# Nanobody binding to a helical face of a Spo0E family phosphatase

A surface that mixes hydrophobic side chains with glutamates and lysines poses a chemical problem: a binder has to cover the nonpolar parts without burying charges that have no partner. The largely helical site on the Spo0E family sporulation regulatory protein-aspartic acid phosphatase of Senegalia massiliensis was such a surface. All structures and binding effects described here were computed, not measured.

Target sequence: MFLNYKMKSLLIVEGVKMKINEKINIFRDELNYLISINANYYEIYKLSIYIDSLILEYYREIKKNKSS

Starting nanobody (VHH): QVQLVESGGGPVEAGGSLRLSCAASGRTSDIALFAWFRQAPGKEREFLSVLMWQSGSPSIADSVKGRFTMSRDPAKITVYLQMNGLKPEDTAVYYCAALRWDNIGDLDWRNAKYDWGQGTQVTVSS

The predicted pose of the binder on its target:
């Protein structure tokens, strides 16, 4: 088993330690800003998908906490 | 590829101030955000702040809110971390990071792919 790819993934994850709800708020505010200035569709699309993934993760964390 | 160069670290007395700089070069047109992190010996890397590049809007971690601020110079493609009221517990290597648009959207939040600087040492003496 190679530790190299696990260590790389671990460093990326450990380098970004914010509460999920804080991330959602920050990126939603930026999305609203980009929409307000008619920004590049690619950027709006990428933020929308990322925010959706954060929202799904938030609900998974809530479900996990209720189960435990 | 994006190259990030941090500067402005060094020794400082407790209660003092420092301003760290992070200049970006290379393929900078695709940067979505910049972030500051720090890592003290034997500790996990700690998130400090993020700045959304298009809006210039910063967000600061609760642990350093009121003492640290983040800003930018868009003409120089440079972000700053202003650190005031420094304490010995702030001693760490400070890292600048950038996240490109291509790395948003398909990311597991646990596996965000930042481009990292080499880091700059901040040492706060009592």
């Amino acid at each position: 088993m190679f530790l190299n790819y696990k260590m790389k993934s671990l460093l990326i994850v450990e380098g970004v330690k914010m509460k999920i709800n804080e991330k959602i708020n920050i990126f939603r505010d930026e999305l609203n800003y980009l929409i307000s200035i008619n920004a590049n569709y690619y950027e709006i699309y990428k933020l929308s998908i990322y925010i959706d993934s954060l929202i799904l993760e938030y609900y998974r964390e809530i479900k996990k906490n209720k189960s435990s | 590829q994006v190259q990030l160069v941090e500067s402005g670290g060094g020794p400082v007395e407790a209660g003092g101030s420092l301003r760290l700089s992070c200049a970006a070069s290379g393929r900078t047109s695709d940067i979505a955000l910049f972030a500051w992190f720090r890592q003290a010996p034997g500790k996990e890397r700690e998130f400090l702040s993020v700045l959304m590049w298009q809006s210039g809007s910063p967000s600061i971690a609760d642990s350093v809110k009121g003492r640290f601020t983040m800003s930018r110079d868009p003409a120089k493609i440079t972000v700053y971390l202003q650190m005031n009221g420094l304490k010995p517990e702030d001693t760490a290597v400070y890292y600048c990071a950038a996240l490109r648009w291509d790395n948003i959207g398909d990311l597991d939040w646990r596996n965000a792919k930042y481009d990292w600087g080499q880091g700059t040492q901040v040492t706060v003496s009592s």

Numbering is sequential along each chain and follows no antibody scheme. Each mutant was made from, and compared with, the running best.

## CDR1 and CDR2 along the helix

L33T replaced the CDR1 leucine that rested on target Phe27. The mutant ranked lower and was dropped. It could not be placed confidently, but the shorter, more polar threonine probably covered the ring less well.

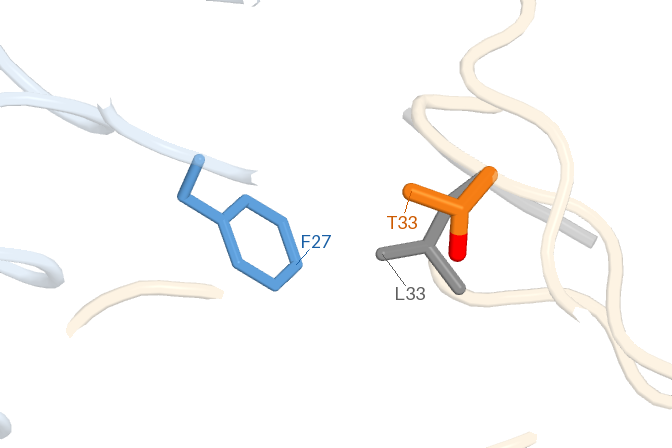
L33T beside target Phe27, with the old side chain gray, the new one orange and the target blue. The close-ups each come from a single predicted structure, whose polar contacts are dashed; the text follows the consensus of the predictions, so the two can differ.

S55K/S59T changed two CDR2 serines: Ser55 hydrogen-bonded to target Glu30 through side chain and backbone and touched target Tyr33, while Ser59 lay against target Ile26. Computed binding went down sharply. No reliable pose emerged. Lysine may have been too long for the close bonds to Glu30, though neither substitution was tested alone.

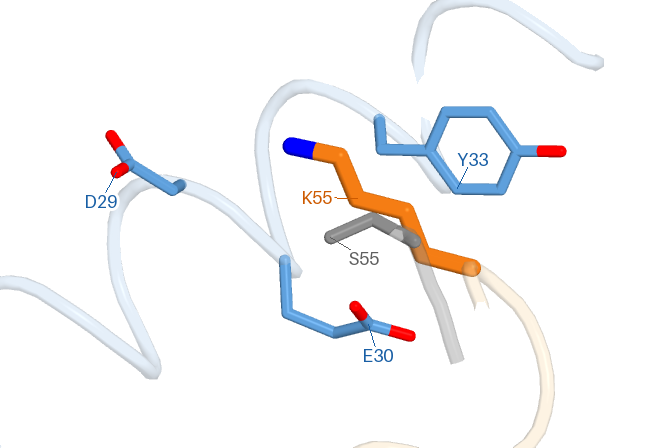
S55K with target Asp29, Glu30 and Tyr33.

## Around target Leu34 and Glu43

W101L/N111S altered CDR3, where Trp101 covered target Leu34, Glu43 and Leu47, and Asn111 grazed target Ile12. The pair was predicted to be strongly deleterious. The pose was uncertain, and loss of the broad aromatic surface seemed the likelier cause.

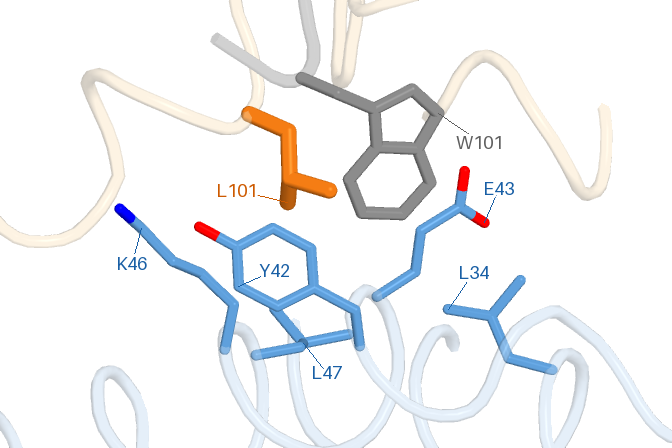
W101L with target Leu34, Tyr42, Glu43, Lys46 and Leu47.

Q54K replaced a CDR2 glutamine that leaned on target Leu34 and hydrogen-bonded to target Glu43. Predicted binding improved, making this the running best. Lys54 kept the Leu34 contact and formed a salt bridge with Glu43. The pose shifted, costing binder Ile104 its backbone bond to target Lys46 and its contact with target Leu47. A hydrocarbon stem ending in a positive charge apparently suited a leucine next to an acid.

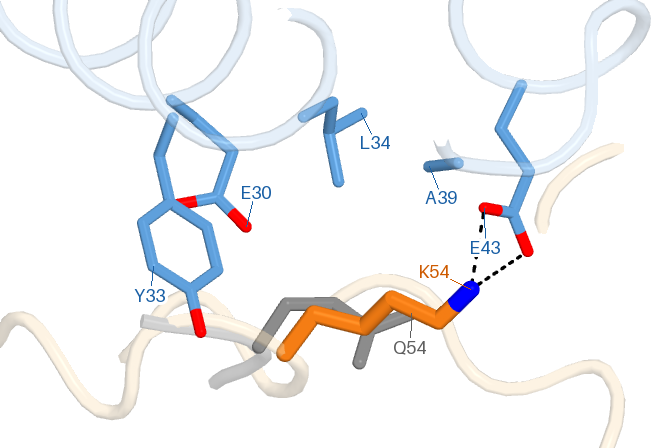
Q54K with target Glu30, Tyr33, Leu34, Ala39 and Glu43.

In A32L/R100D/W101F/W109D, only Trp101 had held steady contacts, lying on target Leu34, Glu43 and Leu47 and hydrogen-bonding to Glu43. The mutant ranked higher, and all four substitutions were carried forward. Phe101 covered Leu34 and Glu43, binder Leu32 brushed target Phe27, Glu30 and Leu47, and neither new aspartate engaged steadily. In the shifted pose, binder Asp102 lost its backbone bond to target Lys46. These contacts did not explain the gain.

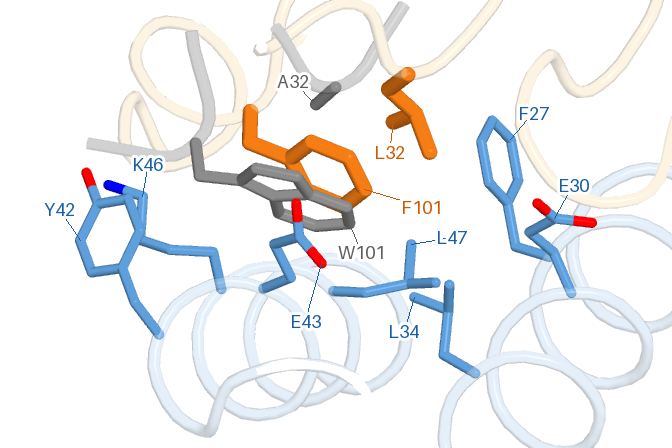
W101F and A32L with target Phe27, Glu30, Leu34, Tyr42, Glu43, Lys46 and Leu47.

W53H/F101R/D108F/R110W removed the phenyl ring from target Leu34 and Glu43. Binder Trp53 had only skimmed target Glu30, and Asp108 and Arg110 had no steady partners. Predicted binding was greatly reduced, and no dependable pose was found. Arginine may have been a poor cover for Leu34, but the other substitutions could also have contributed.

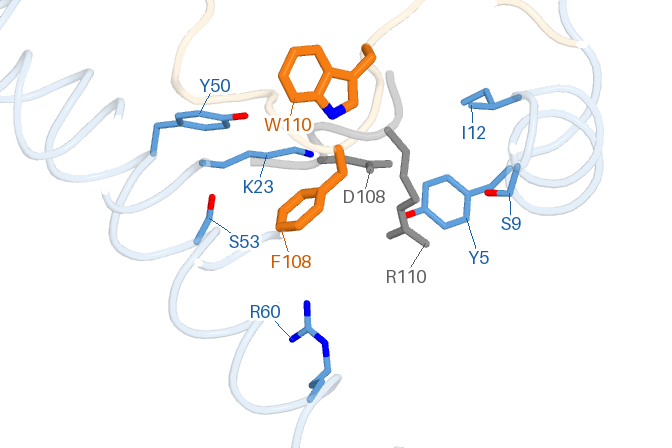
R110W and D108F laid onto the earlier design's pose, with target Tyr5, Ser9, Ile12, Lys23, Tyr50, Ser53 and Arg60.

## CDR2 and CDR3 across the helical face

I104Y exchanged the CDR3 isoleucine that sat against target Lys46, Leu47 and Tyr50. Computed binding went down. Tyr104 hydrogen-bonded to the Lys46 backbone and met target Ile49 and Tyr50 in a shifted pose. The larger ring probably fitted less well near Leu47, a loss the new bond did not repay.

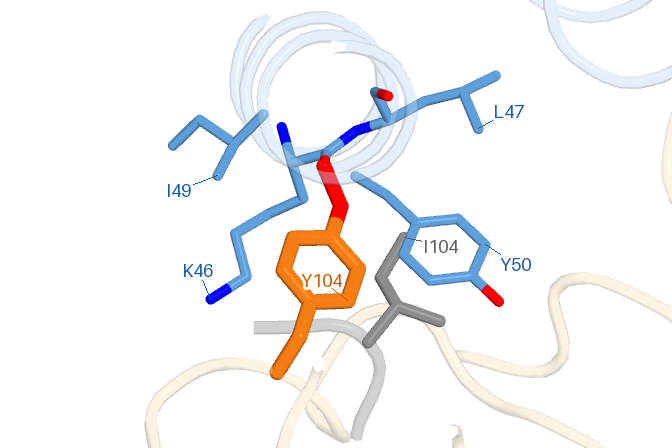
I104Y with target Lys46, Leu47, Ile49 and Tyr50.

M52F/F101W enlarged two binder residues: Met52, on target Ile26, Phe27 and Glu30, and Phe101, on target Leu34 and Glu43. The pair was predicted to be about neutral and was not kept. Phe52 retained methionine's partners, while Trp101 added target Lys46 and Leu47, with a backbone bond to Lys46. As the pose moved, binder Ser55 lost its backbone bond to Glu30, possibly offsetting those additions.

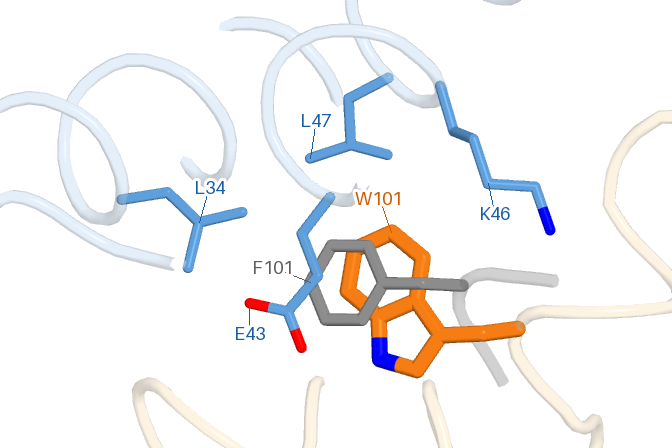
F101W with target Leu34, Glu43, Lys46 and Leu47.

S55G/F101G/G105I/L107P took the Ser55 side chain off target Glu30 and Tyr33, and the Phe101 ring off target Leu34 and Glu43. Binder Gly105 and Leu107 had lacked steady contacts. The mutant ranked far lower and gave no trustworthy pose. The new glycines presumably gave up contact surface, and proline may have distorted CDR3.

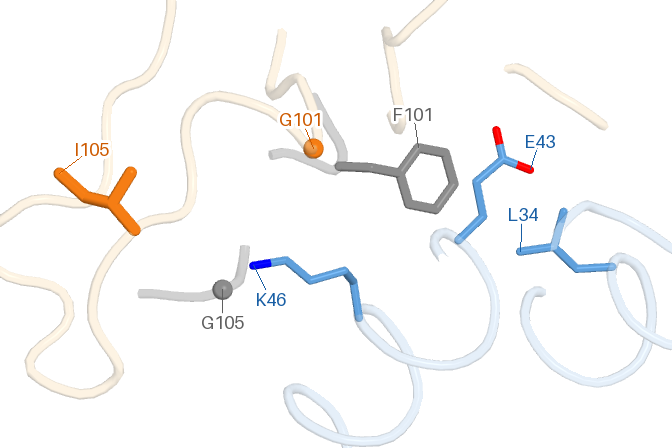
F101G and G105I laid onto the earlier design's pose, with target Leu34, Glu43 and Lys46.

K54R swapped the lysine that touched target Leu34 and paired with target Glu43. Predicted binding was essentially unchanged, so lysine stayed. Arg54 kept both interactions and reached target Tyr33, while a shift brought binder Tyr114 onto target Val16. Either long, positive side chain seemed to serve.

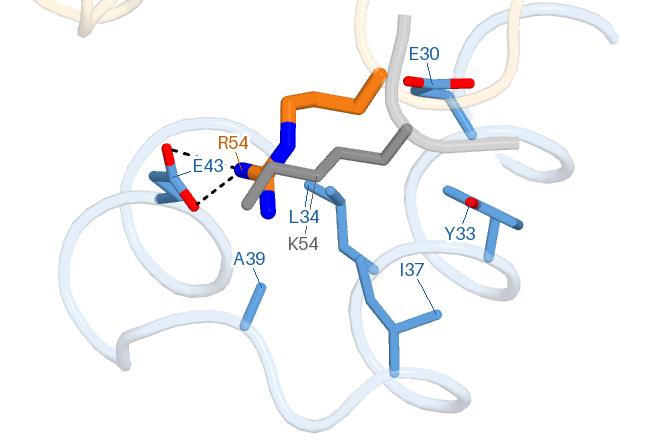
K54R with target Glu30, Tyr33, Leu34, Ile37, Ala39 and Glu43.

L33A/S59D/G105L/N111T changed the unengaged Gly105 along with Leu33, Ser59 and Asn111, which touched target Phe27, Ile26 and Lys8 respectively. The combination was expected to hurt binding. Ala33 and Thr111 lost their contacts, Asp59 stayed on Ile26, and Leu105 reached target Lys46 and Ile49. The shifted pose also set binder Leu32 on Phe27 and binder Val50 on target Met18. Shortening residue 33 was a plausible cause, consistent with L33T.

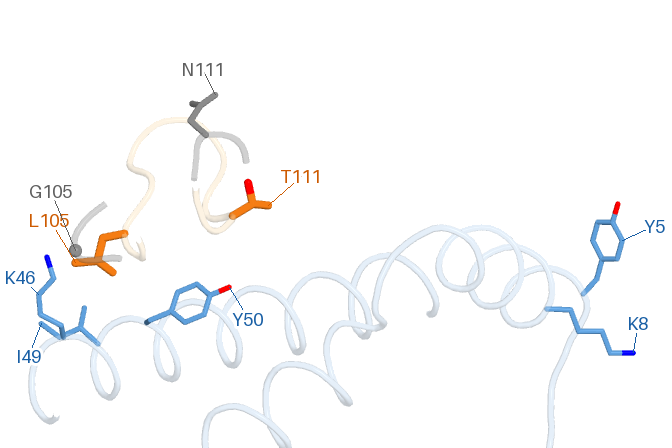
G105L and N111T with target Tyr5, Lys8, Lys46, Ile49 and Tyr50.

F101K/R110F replaced the ring on target Leu34 and Glu43 and an arginine with no steady partner. Computed binding fell steeply. Lys101 formed a salt bridge with Glu43 but left Leu34, and Phe110 only grazed target Tyr50. The pose shifted, breaking binder Ser55's backbone bond to target Glu30 and binder Asp102's bond to target Tyr42. A charge pair apparently could not stand in for aromatic packing here, although F101K was not isolated.

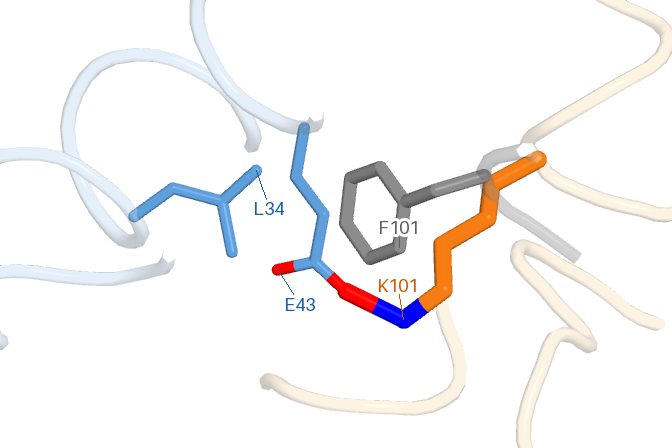
F101K with target Leu34 and Glu43.

G105A added a methyl group to a CDR3 residue without steady target contact. The mutant ranked about level, and glycine was retained. Ala105 brushed target Lys46, and a shift put binder Leu107 on target Tyr50. There seemed to be room for a methyl, but little to gain.

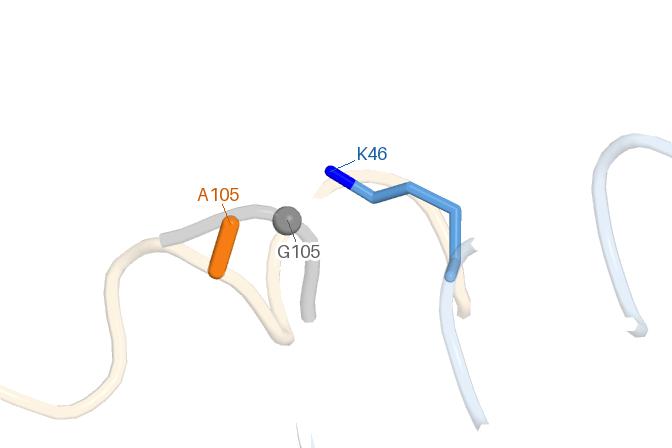
G105A with target Lys46.

## Around target Phe27 and the nearby loop

M52F/K113Y changed the methionine on target Ile26, Phe27 and Glu30, together with a CDR3 lysine that made no steady contact. Computed binding went up, and the mutant became the running best. Phe52 kept the same partners, and Tyr113 found no steady one. In the shifted pose, binder Lys54 gained a backbone bond to target Tyr33 and binder Ile104 reached Phe27. Binder Ser55 lost its backbone bond to Glu30, and Ser59 left Ile26. Binder Asp62 also moved away from the like charge of target Glu22.

Aromatic packing and reduced repulsion may both have helped. However, M52F had been predicted to be about neutral alongside F101W, so neither substitution could take sole credit.

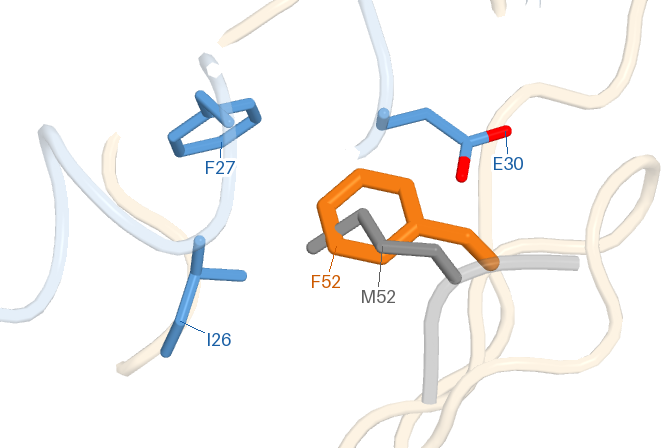
M52F with target Ile26, Phe27 and Glu30.

L33W/D102I/I104F/L107M changed four contacting binder residues. Leu33 lay on target Phe27; Asp102 touched and hydrogen-bonded to target Tyr42; Ile104 met target Phe27, Lys46, Leu47 and Tyr50; and Leu107 covered target Met18 and Phe27. Predicted binding was reduced.

Trp33 and Met107 preserved their contacts, but Ile102 traded Tyr42 for a backbone bond to Lys46, and Phe104 lost Phe27 and Leu47. Binder Leu32 and Phe101 picked up Leu47, binder Asp106 lost its backbone bond to Tyr50, and binder Asp62 again approached target Glu22. As with I104Y, a ring at 104 may have fitted poorly.

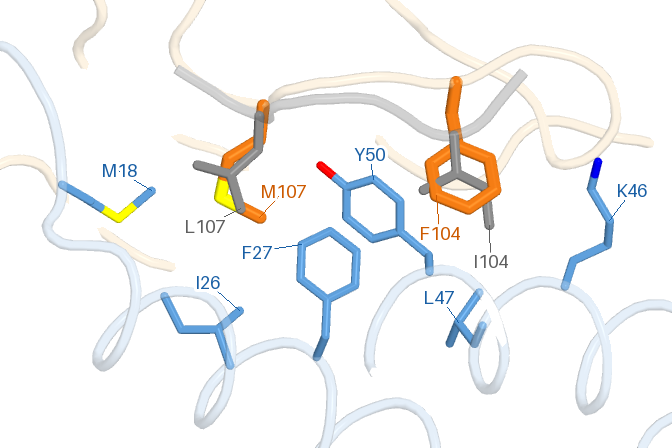
I104F and L107M with target Met18, Ile26, Phe27, Lys46, Leu47 and Tyr50.

I104E/D106M replaced the isoleucine on target Phe27, Lys46, Leu47 and Tyr50, and an aspartate that formed salt bridges with target Lys17 and Lys23 and a backbone bond to Tyr50. The pair was predicted to be strongly deleterious. The nanobody adopted a different pose, with Glu104 making no steady contact and Met106 taking over Lys46, Leu47 and Tyr50. This suggested that the patch preferred a nonpolar partner, and the lost salt bridges probably added to the cost.

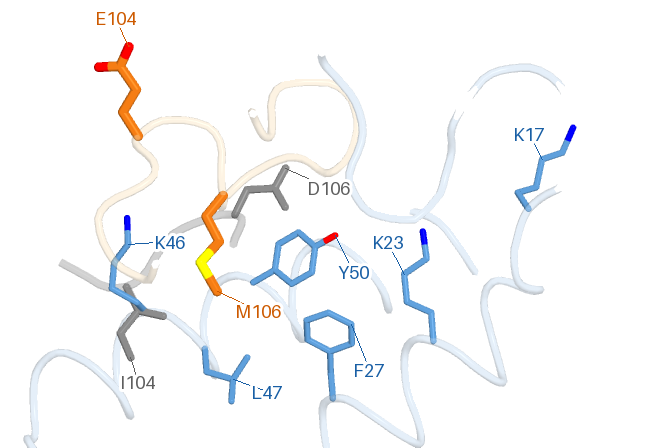
D106M and I104E with target Lys17, Lys23, Phe27, Lys46, Leu47 and Tyr50.

## The whole interface

The overall best design was A32L/M52F/Q54K/R100D/W101F/W109D/K113Y. It ranked far higher than the start and had a confidently predicted interface.

Final sequence: QVQLVESGGGPVEAGGSLRLSCAASGRTSDILLFAWFRQAPGKEREFLSVLFWKSGSPSIADSVKGRFTMSRDPAKITVYLQMNGLKPEDTAVYYCAALDFDNIGDLDDRNAYYDWGQGTQVTVSS

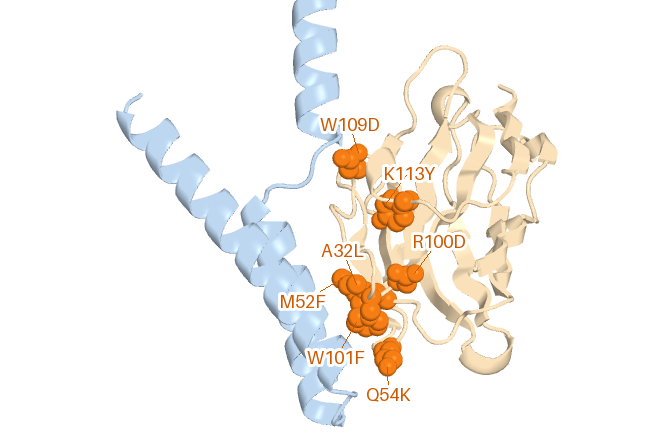
The final complex, with the target pale blue, the binder pale orange and side chains that differ from the start as orange spheres.

The predictions favored a nonpolar center built from binder Leu33, Phe52, Ile104 and Leu107, all on target Phe27, with framework Phe47 on target Met18. Medium-sized aliphatic side chains fared best at 33 and 104. Binder position 101 did best with phenylalanine or tryptophan over target Leu34 and Glu43, and position 54 with lysine or arginine paired to Glu43. Q54K was the only predicted gain traced to one substitution.

Around that center, the favored design had binder Ser55 hydrogen-bonded to target Glu30 and binder Asp102 to target Tyr42. Binder Asp106 and Asp108 paired with target Lys17 and Lys23, while binder Gly105 and Asp106 made backbone bonds to target Tyr50.

The predictions disfavored shrinking residue 33, replacing Ser55, placing a ring or an acid at 104, and giving up the aromatic ring at 101, although much of that evidence came from mutants with several substitutions.